Mutating a minibinder against nucleoid-associated protein PERMA_0533

The target is nucleoid-associated protein PERMA_0533 from Hydrogenothermaceae.

Target sequence: MFNLGNLGEMMKMMKSMQENIEKAKEELRKEEIVVEVGGGMVKVILNGLGEIKDVLIDKTLLTEDNHEILQDLLVAAFNEANRRTKEVMGEKMTQAAGLPSNIPGLGNLF

Starting binder sequence: SREVERELLRFLRAFMSRLESILRRLARARPRAERRGAPGATPEDREIIEELRRLLEESFRRFKRLARRYRAS

The predicted pose of the binder on its target:
């Protein structure tokens, strides 16, 4: 149970947490995530907020014979990118949300 | 005003309670994530973290409006 003193203290805590979350978002925006599938034949480059910056496809996949393989690799790459983004974001958000560790009761969770 | 103050206190207490609940659930999930090598490795962890993200976004937006009304009163 959080036991903050008066309204002013609760508002200061909320503002501090909001500032910490904004800092975490900026850090995530600067991070680079590179996802490679098919031995590197498909690459997706994105940041920790999930913003895709580039998609690189090996030219050998750009044939009629390879269109199904390309589709499968793209699905795999996008799914892995989503998984990696959530993993990185989760770590940062957990850290940022836990910064007010002086809140009574919070320490019992960790 | 007194009404805005009560609304702000009610909001802040609800937010802290929901945040504490989410953090407790995440702490229980952490041993499974550690066995798999990283926080957020399981679908359950990802759902809890997404719930946290949604709570924070919604709450900060509302807090900004309430705090502005409170200071104007």
């Amino acid at each position: 149970m959080f036991n903050l003193g008066n309204l002013g203290e609760m508002m200061k805590m909320m503002k501090s947490m909001q500032e910490n979350i904004e800092k975490a978002k900026e850090e995530l925006r600067k991070e680079e995530i590179v996802v490679e599938v098919g031995g590197g034949m498909v690459k997706v480059i994105l940041n920790g907020l999930g913003e895709i910056k580039d998609v690189l496809i090996d030219k050998t996949l750009l044939t009629e014979d390879n269109h199904e393989i390309l589709q499968d690799l793209l699905v795999a790459a996008f799914n892995e990118a989503n998984r990696r983004t959530k993993e990185v974001m989760g770590e940062k958000m957990t850290q940022a949300a836990g910064l007010p560790s002086n809140i009574p009761g919070l320490g019992n969770l960790f | 005003s007194r009404e805005v103050e009560r609304e702000l206190l009610r909001f802040l207490r609800a937010f802290m309670s929901r945040l504490e609940s989410i953090l407790r659930r995440l702490a229980r999930a952490r041993p499974r994530a550690e066995r798999r090598g990283a926080p957020g490795a399981t679908p359950e962890d990802r759902e809890i973290i997404e719930e946290l993200r949604r709570l924070l976004e919604e709450s900060f937006r509302r807090f900004k409006r309430l705090a502005r009304r409170y200071r104007a009163s």

All structures and outcomes here are computed predictions, and none has been tested by experiment.

Round 1 mutates I to T at position 49, in the binder's second helix, and predicted affinity decreases. Threonine is smaller and more polar than isoleucine. However, neither the starting design, our baseline, nor the mutant can be placed reliably on the target, so no contacts explain the difference.

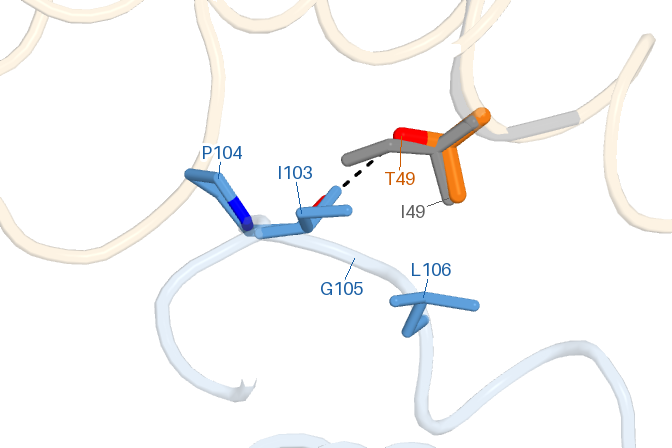
I to T at position 49 near target I103, P104, G105 and L106, with the old binder overlaid on the new pose, the old side chain gray, the new one orange and target residues blue. The close-ups each come from a single predicted structure, whose polar contacts are dashed; the description keeps to bonds found in a majority of the models.

Round 2 mutates A to S at position 41, and the modelled interaction is undermined. This adds a hydroxyl to the loop between the binder's helices, but the pose stays too uncertain to assign it a partner.

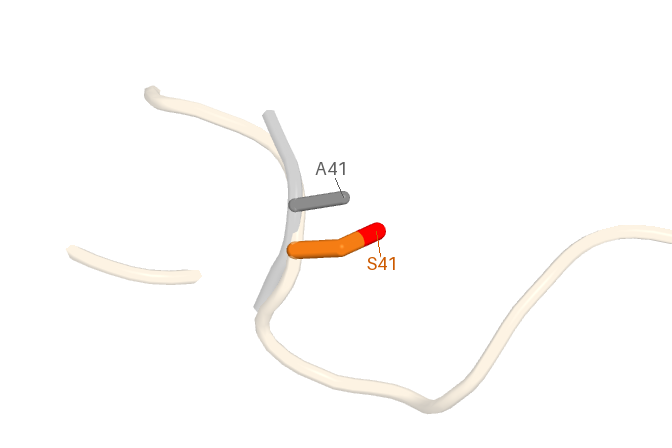
A to S at position 41, with no target residue near enough to draw.

Round 3 mutates M to I at position 16, in the first helix, which is predicted to hinder binding. Both residues are hydrophobic, but isoleucine branches close to the backbone and has less reach. Without a settled pose, we cannot tell whether that matters.

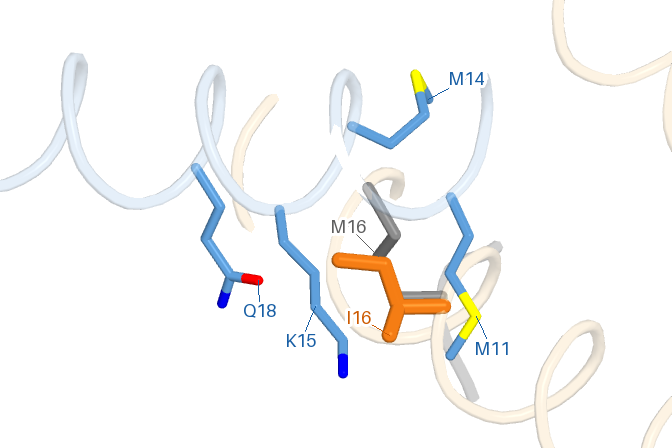
M to I at position 16, with target M11, M14, K15 and Q18.

Round 4 mutates Y to I at position 70, and expected affinity goes down. The end of the second helix gives up an aromatic ring and its hydroxyl, with no dependable contacts to compare.

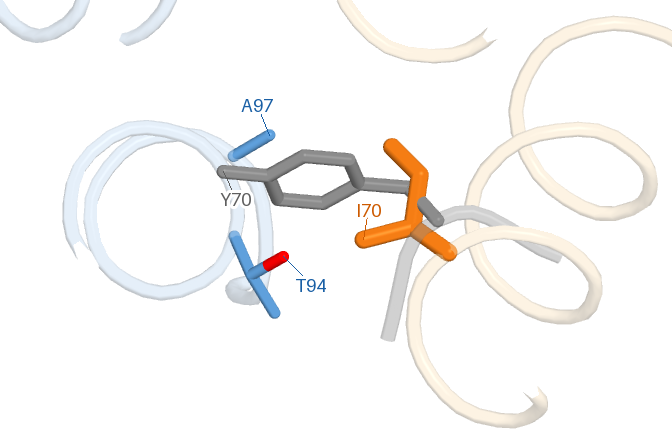
Y to I at position 70, with target T94 and A97.

Round 5 mutates E to V at position 5 and F to W at position 15. Against the baseline, the predicted outcome is a loss. The first helix sheds a charge and gains a larger ring, yet this more hydrophobic surface finds no clear place on the target.

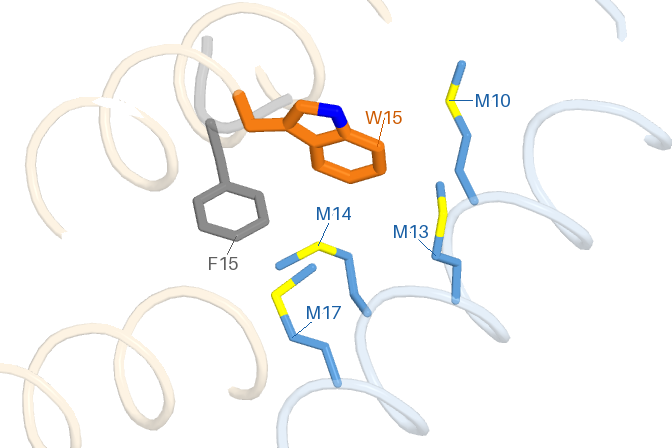
F to W at position 15, with target M10, M13, M14 and M17.

Round 6 mutates R to H at position 24, which lowers computed affinity. A long, positive side chain in the first helix becomes a shorter, mostly neutral ring. The binding geometry remains unresolved, and so does the cause.

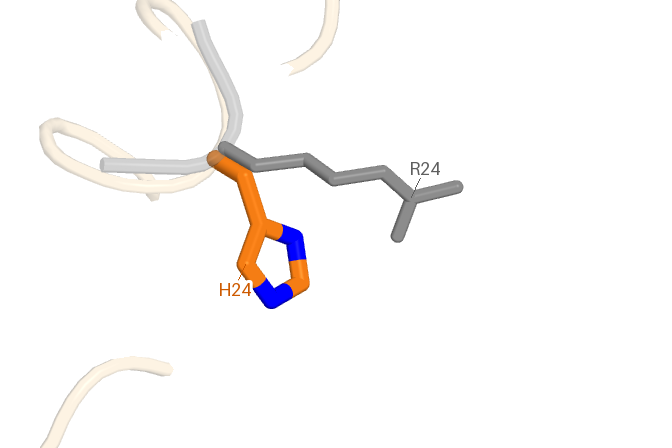
R to H at position 24, with no target residue in range.

Round 7 mutates F to N at position 15, L to M at position 19 and A to S at position 41, and the predicted interaction weakens. Asparagine puts a polar group in a hydrophobic stretch of the first helix, but without a trustworthy pose we cannot single it out.

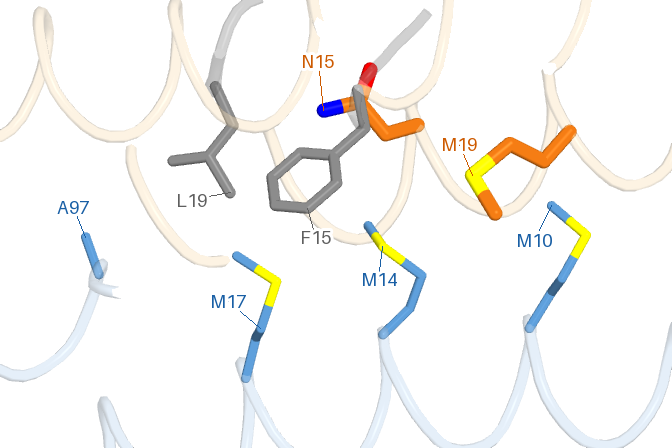
F to N at position 15 and L to M at position 19, with target M10, M14, M17 and A97.

Round 8 mutates R to Q at position 46 and I to M at position 49, a pair expected to hinder binding. The second helix loses a positive charge and gains a more flexible hydrophobic residue, while its placement stays uncertain.

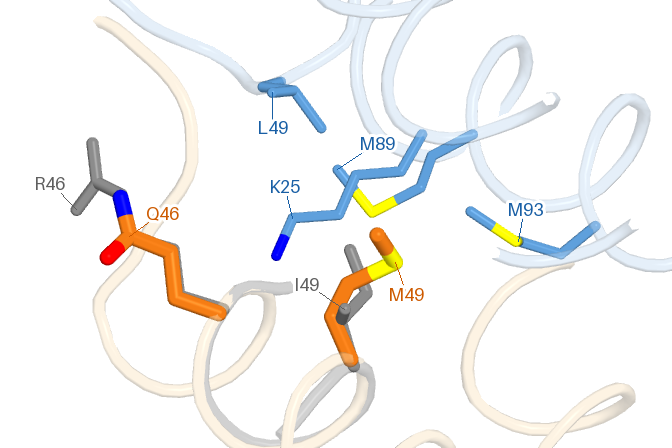
R to Q at position 46 and I to M at position 49, with target K25, L49, M89 and M93.

Round 9 mutates L to W at position 12, E to T at position 20 and K to L at position 64. Predicted affinity falls. Adding bulk and removing charges on the two helices produces no convincing complex to interpret.

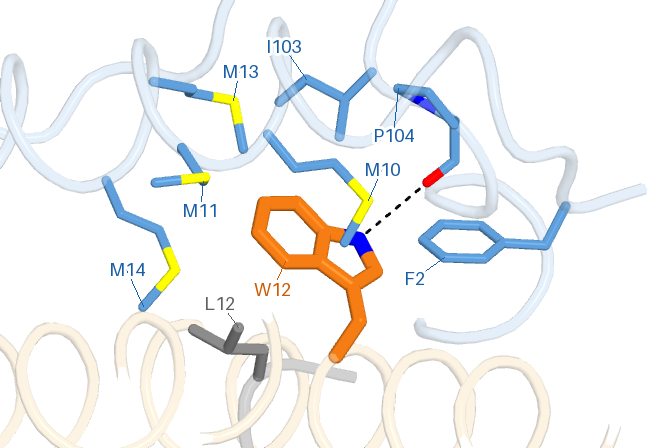
L to W at position 12, with target F2, M10, M11, M13, M14, I103 and P104.

Round 10 mutates F to I at position 15 and R to N at position 53, for a computed loss relative to the baseline. Both new residues are smaller and generally less suited to a helix, though no reliable contacts connect this to the result.

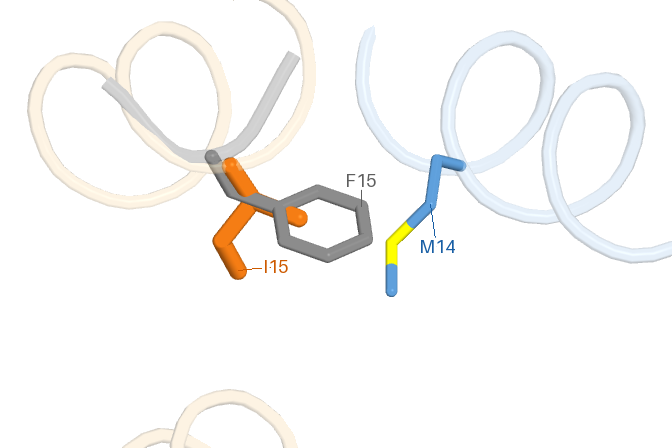
F to I at position 15, with target M14.

Round 11 mutates E to L at position 5 and F to Q at position 60, decreasing modelled affinity. The first helix becomes more hydrophobic and the second more polar. The pose is again undetermined, and the starting design remains the baseline.

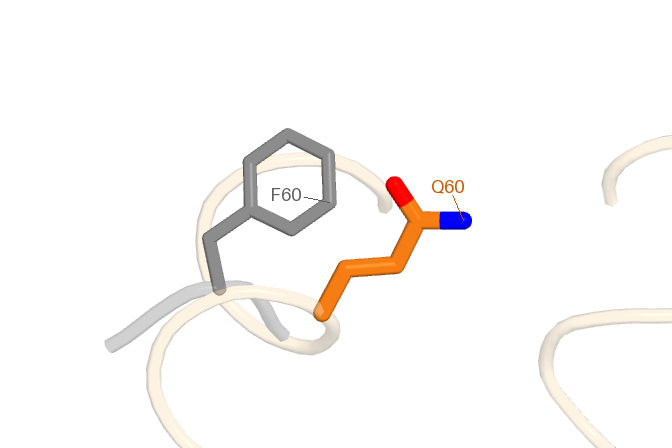
F to Q at position 60, with no target residue close enough to show.

Round 12 mutates M to F at position 16 and E to D at position 20, and the predicted interaction is reinforced. A credible pose now appears. Binder F16 nestles against target F2, L4, M10 and M13, while binder D20, a helical turn away, only grazes target M1 and F2.

Flexible methionines can mould around a flat aromatic ring, so phenylalanine plausibly anchors this patch in a way that methionine and isoleucine do not. The shorter acid at position 20 may help too, and this round cannot separate their effects. Both mutations enter the baseline.

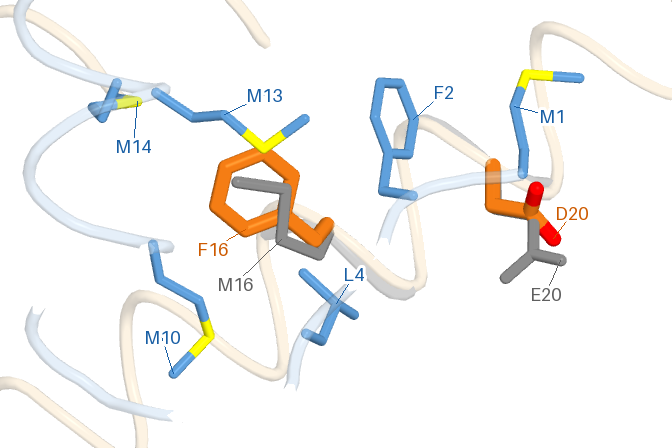
M to F at position 16 and E to D at position 20, with target M1, F2, L4, M10, M13 and M14.

Round 13 mutates F to Y at position 16, R to A at position 30 and A to L at position 41. Together they are predicted to hinder binding severely, and the pose is no longer reliable. In the baseline, binder F16 occupies the hydrophobic patch just described, binder R30 rests against target N102, and binder A41 has no consistent partner. Tyrosine may bring a hydroxyl into surroundings that cannot hydrogen-bond with it, and alanine lacks the reach of arginine. Either could contribute, as could the bulkier loop residue. The baseline stands.

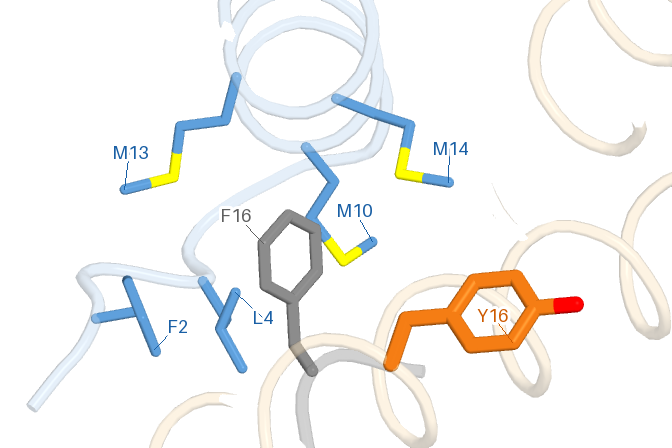
F to Y at position 16, overlaid on the baseline pose with target F2, L4, M10, M13 and M14.

Round 14 mutates F to L at position 15, R to Y at position 53 and Y to F at position 70. Expected affinity drops sharply, and the binder again loses its defined placement. All three original residues touch the target: binder F15 meets target M14, binder R53 meets target L109, and binder Y70 meets target L7 and M11. Losing the ring at position 15 is a reasonable suspect, since every mutant lacking that phenylalanine has fared worse, but none changes it alone. These mutations are discarded.

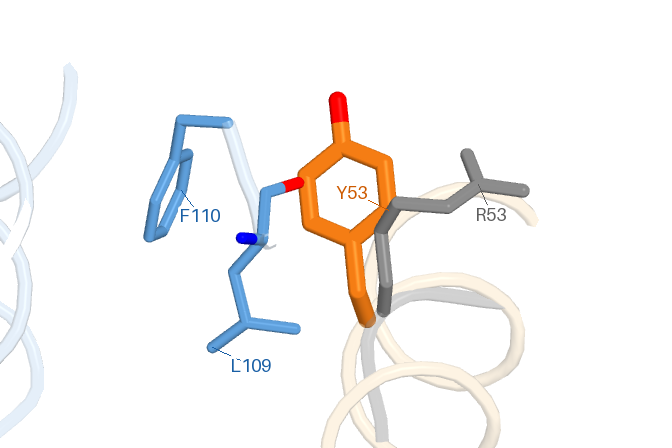
R to Y at position 53, overlaid on the baseline pose with target L109 and F110.

Round 15 mutates L to D at position 9, R to Q at position 46 and K to D at position 64. Compared with the baseline, the predicted outcome is a gain. Binder K64 only brushes target Q18, whereas D64 hydrogen-bonds to it, as a carboxylate readily can with a glutamine amide. Binder D9 trades leucine's packing against target L7 for glancing contact with target L7 and M10. Binder position 46 has no persistent partner before or after.

The hydrogen bond is the most visible explanation. All three mutations also make the binder less positive, and none is tested alone, so the credit stays shared. They all join the baseline.

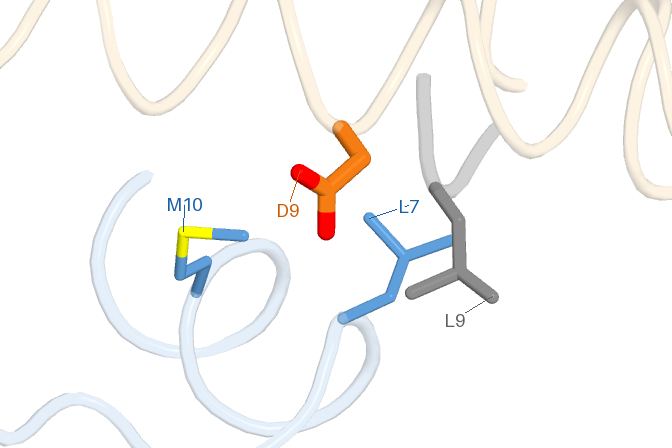
L to D at position 9, with target L7 and M10.

Round 16 mutates A to L at position 27, which increases predicted affinity. The alanine, late in the first helix, makes no lasting contact, but leucine reaches target G105, L106 and L109. Contacts also form elsewhere: binder L23 and R24 settle against target I103, and binder F16 against target M14. The longer side chain appears to fill a gap beside the target's hydrophobic C-terminal segment, perhaps steadying that segment against the helix. This time the gain belongs to a single mutation, and it is carried forward.

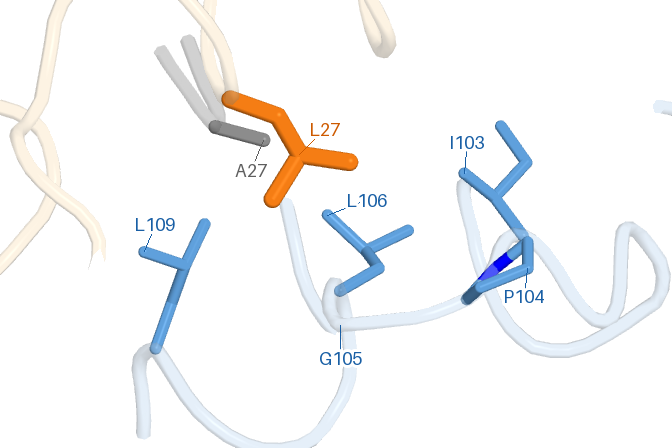
A to L at position 27, with target I103, P104, G105, L106 and L109.

Round 17 mutates D to G at position 9, P to R at position 39 and L to I at position 52. The modelled interaction is undermined, and the pose shifts. Binder position 9 skims target L7 and M10 as before. In the binder's loop, P39 lies against target E91 and F110, but arginine holds no steady contact, despite carrying the opposite charge to that glutamate. Binder position 52 switches from target T94 to target L109.

Farther away, binder F15 and L19 lose target M17, binder L23 exchanges target I103 for M1 and L99, and binder F16 picks up target M10. The new contacts apparently do not make up for the old ones. Glycine and isoleucine can both unsettle a helix, and losing proline may loosen the loop, so the cause remains open. The baseline is unchanged.

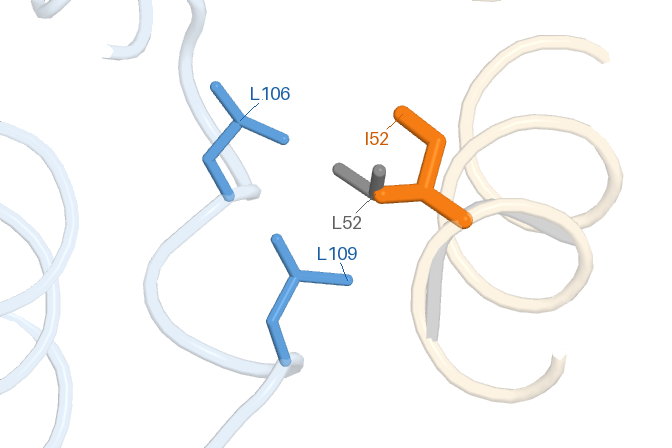
L to I at position 52, with target L106 and L109.

Round 18 mutates R to Y at position 53, which is predicted to help binding. In the current baseline, this arginine has no stable partner. Tyrosine packs against target M89 and M93 and hydrogen-bonds to the backbone of target G90, although binder P39 loses touch with target E91. The site seems to suit both parts of tyrosine, with methionines for the ring and an accessible backbone for the hydroxyl. The mutation is kept.

The same substitution is part of the large predicted loss in round 14, with two companions and an earlier baseline. A group's result does not tell you how each member behaves alone.

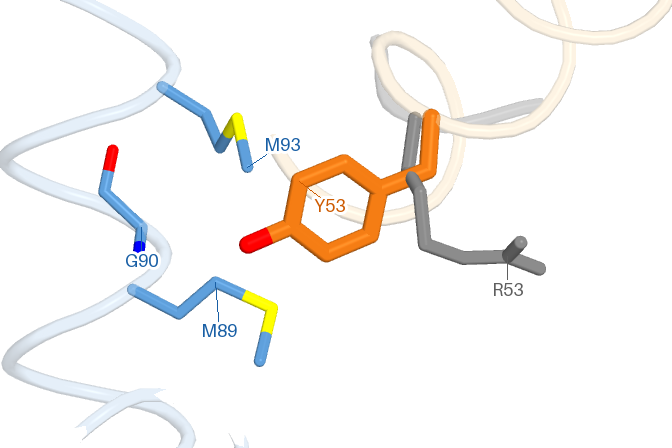
R to Y at position 53, with target M89, G90 and M93.

The design from round 18 is the best overall, with a confidently modelled interface and a far better predicted outcome than the start. It carries the binder mutations that give D9, F16, D20, L27, Q46, Y53 and D64.

Final binder sequence: SREVERELDRFLRAFFSRLDSILRRLLRARPRAERRGAPGATPEDQEIIEELYRLLEESFRRFDRLARRYRAS

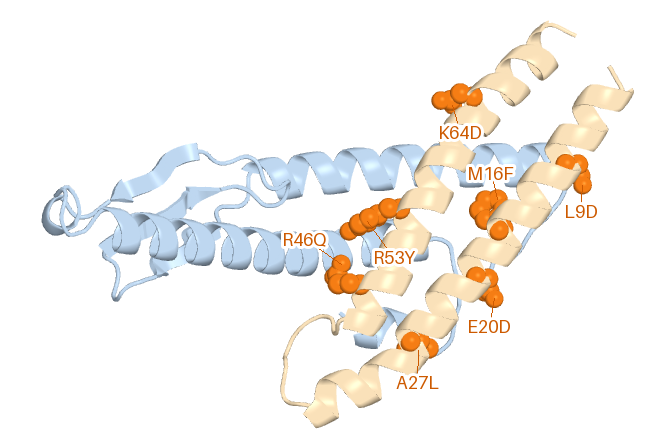
The final complex, with the target pale blue, the binder pale orange and the side chains that differ from the start as orange spheres.

The predictions favor a broad hydrophobic face laid against this target's many methionines. On the binder's first helix, L8, F11, L12, F15 and L19 together cover target F2, L7, M10, M11, M14 and M17, while binder F16 fits among target F2, L4, M13 and M17. Farther along, binder L23 and L27 engage target I103, G105, L106 and L109. On the second helix, binder L56, F60, F63 and Y70 span the target from I21 back to L7. Many of these positions are never varied alone, so their roles are inferred mainly from the model. The clearest preferences are leucine over alanine at binder position 27 and tyrosine over arginine at position 53.

The predictions also favor polar groups with a specific partner. In the final model, binder D64 hydrogen-bonds to target Q18, and binder R13, D20 and Y53 to the backbone of target G5, M1 and G90, respectively. The backbone of binder G40 bonds to target E87, and binder Q46 now rests against target K86.

They argue against replacing the binder's phenylalanines at positions 15 and 16, or changing its P39 and L52, although that evidence comes from grouped mutations. Extra hydrophobic bulk seems useful only where it meets a matching surface. Binder R71 already sits near the like charge of target K15, so more positive charge there is probably best avoided.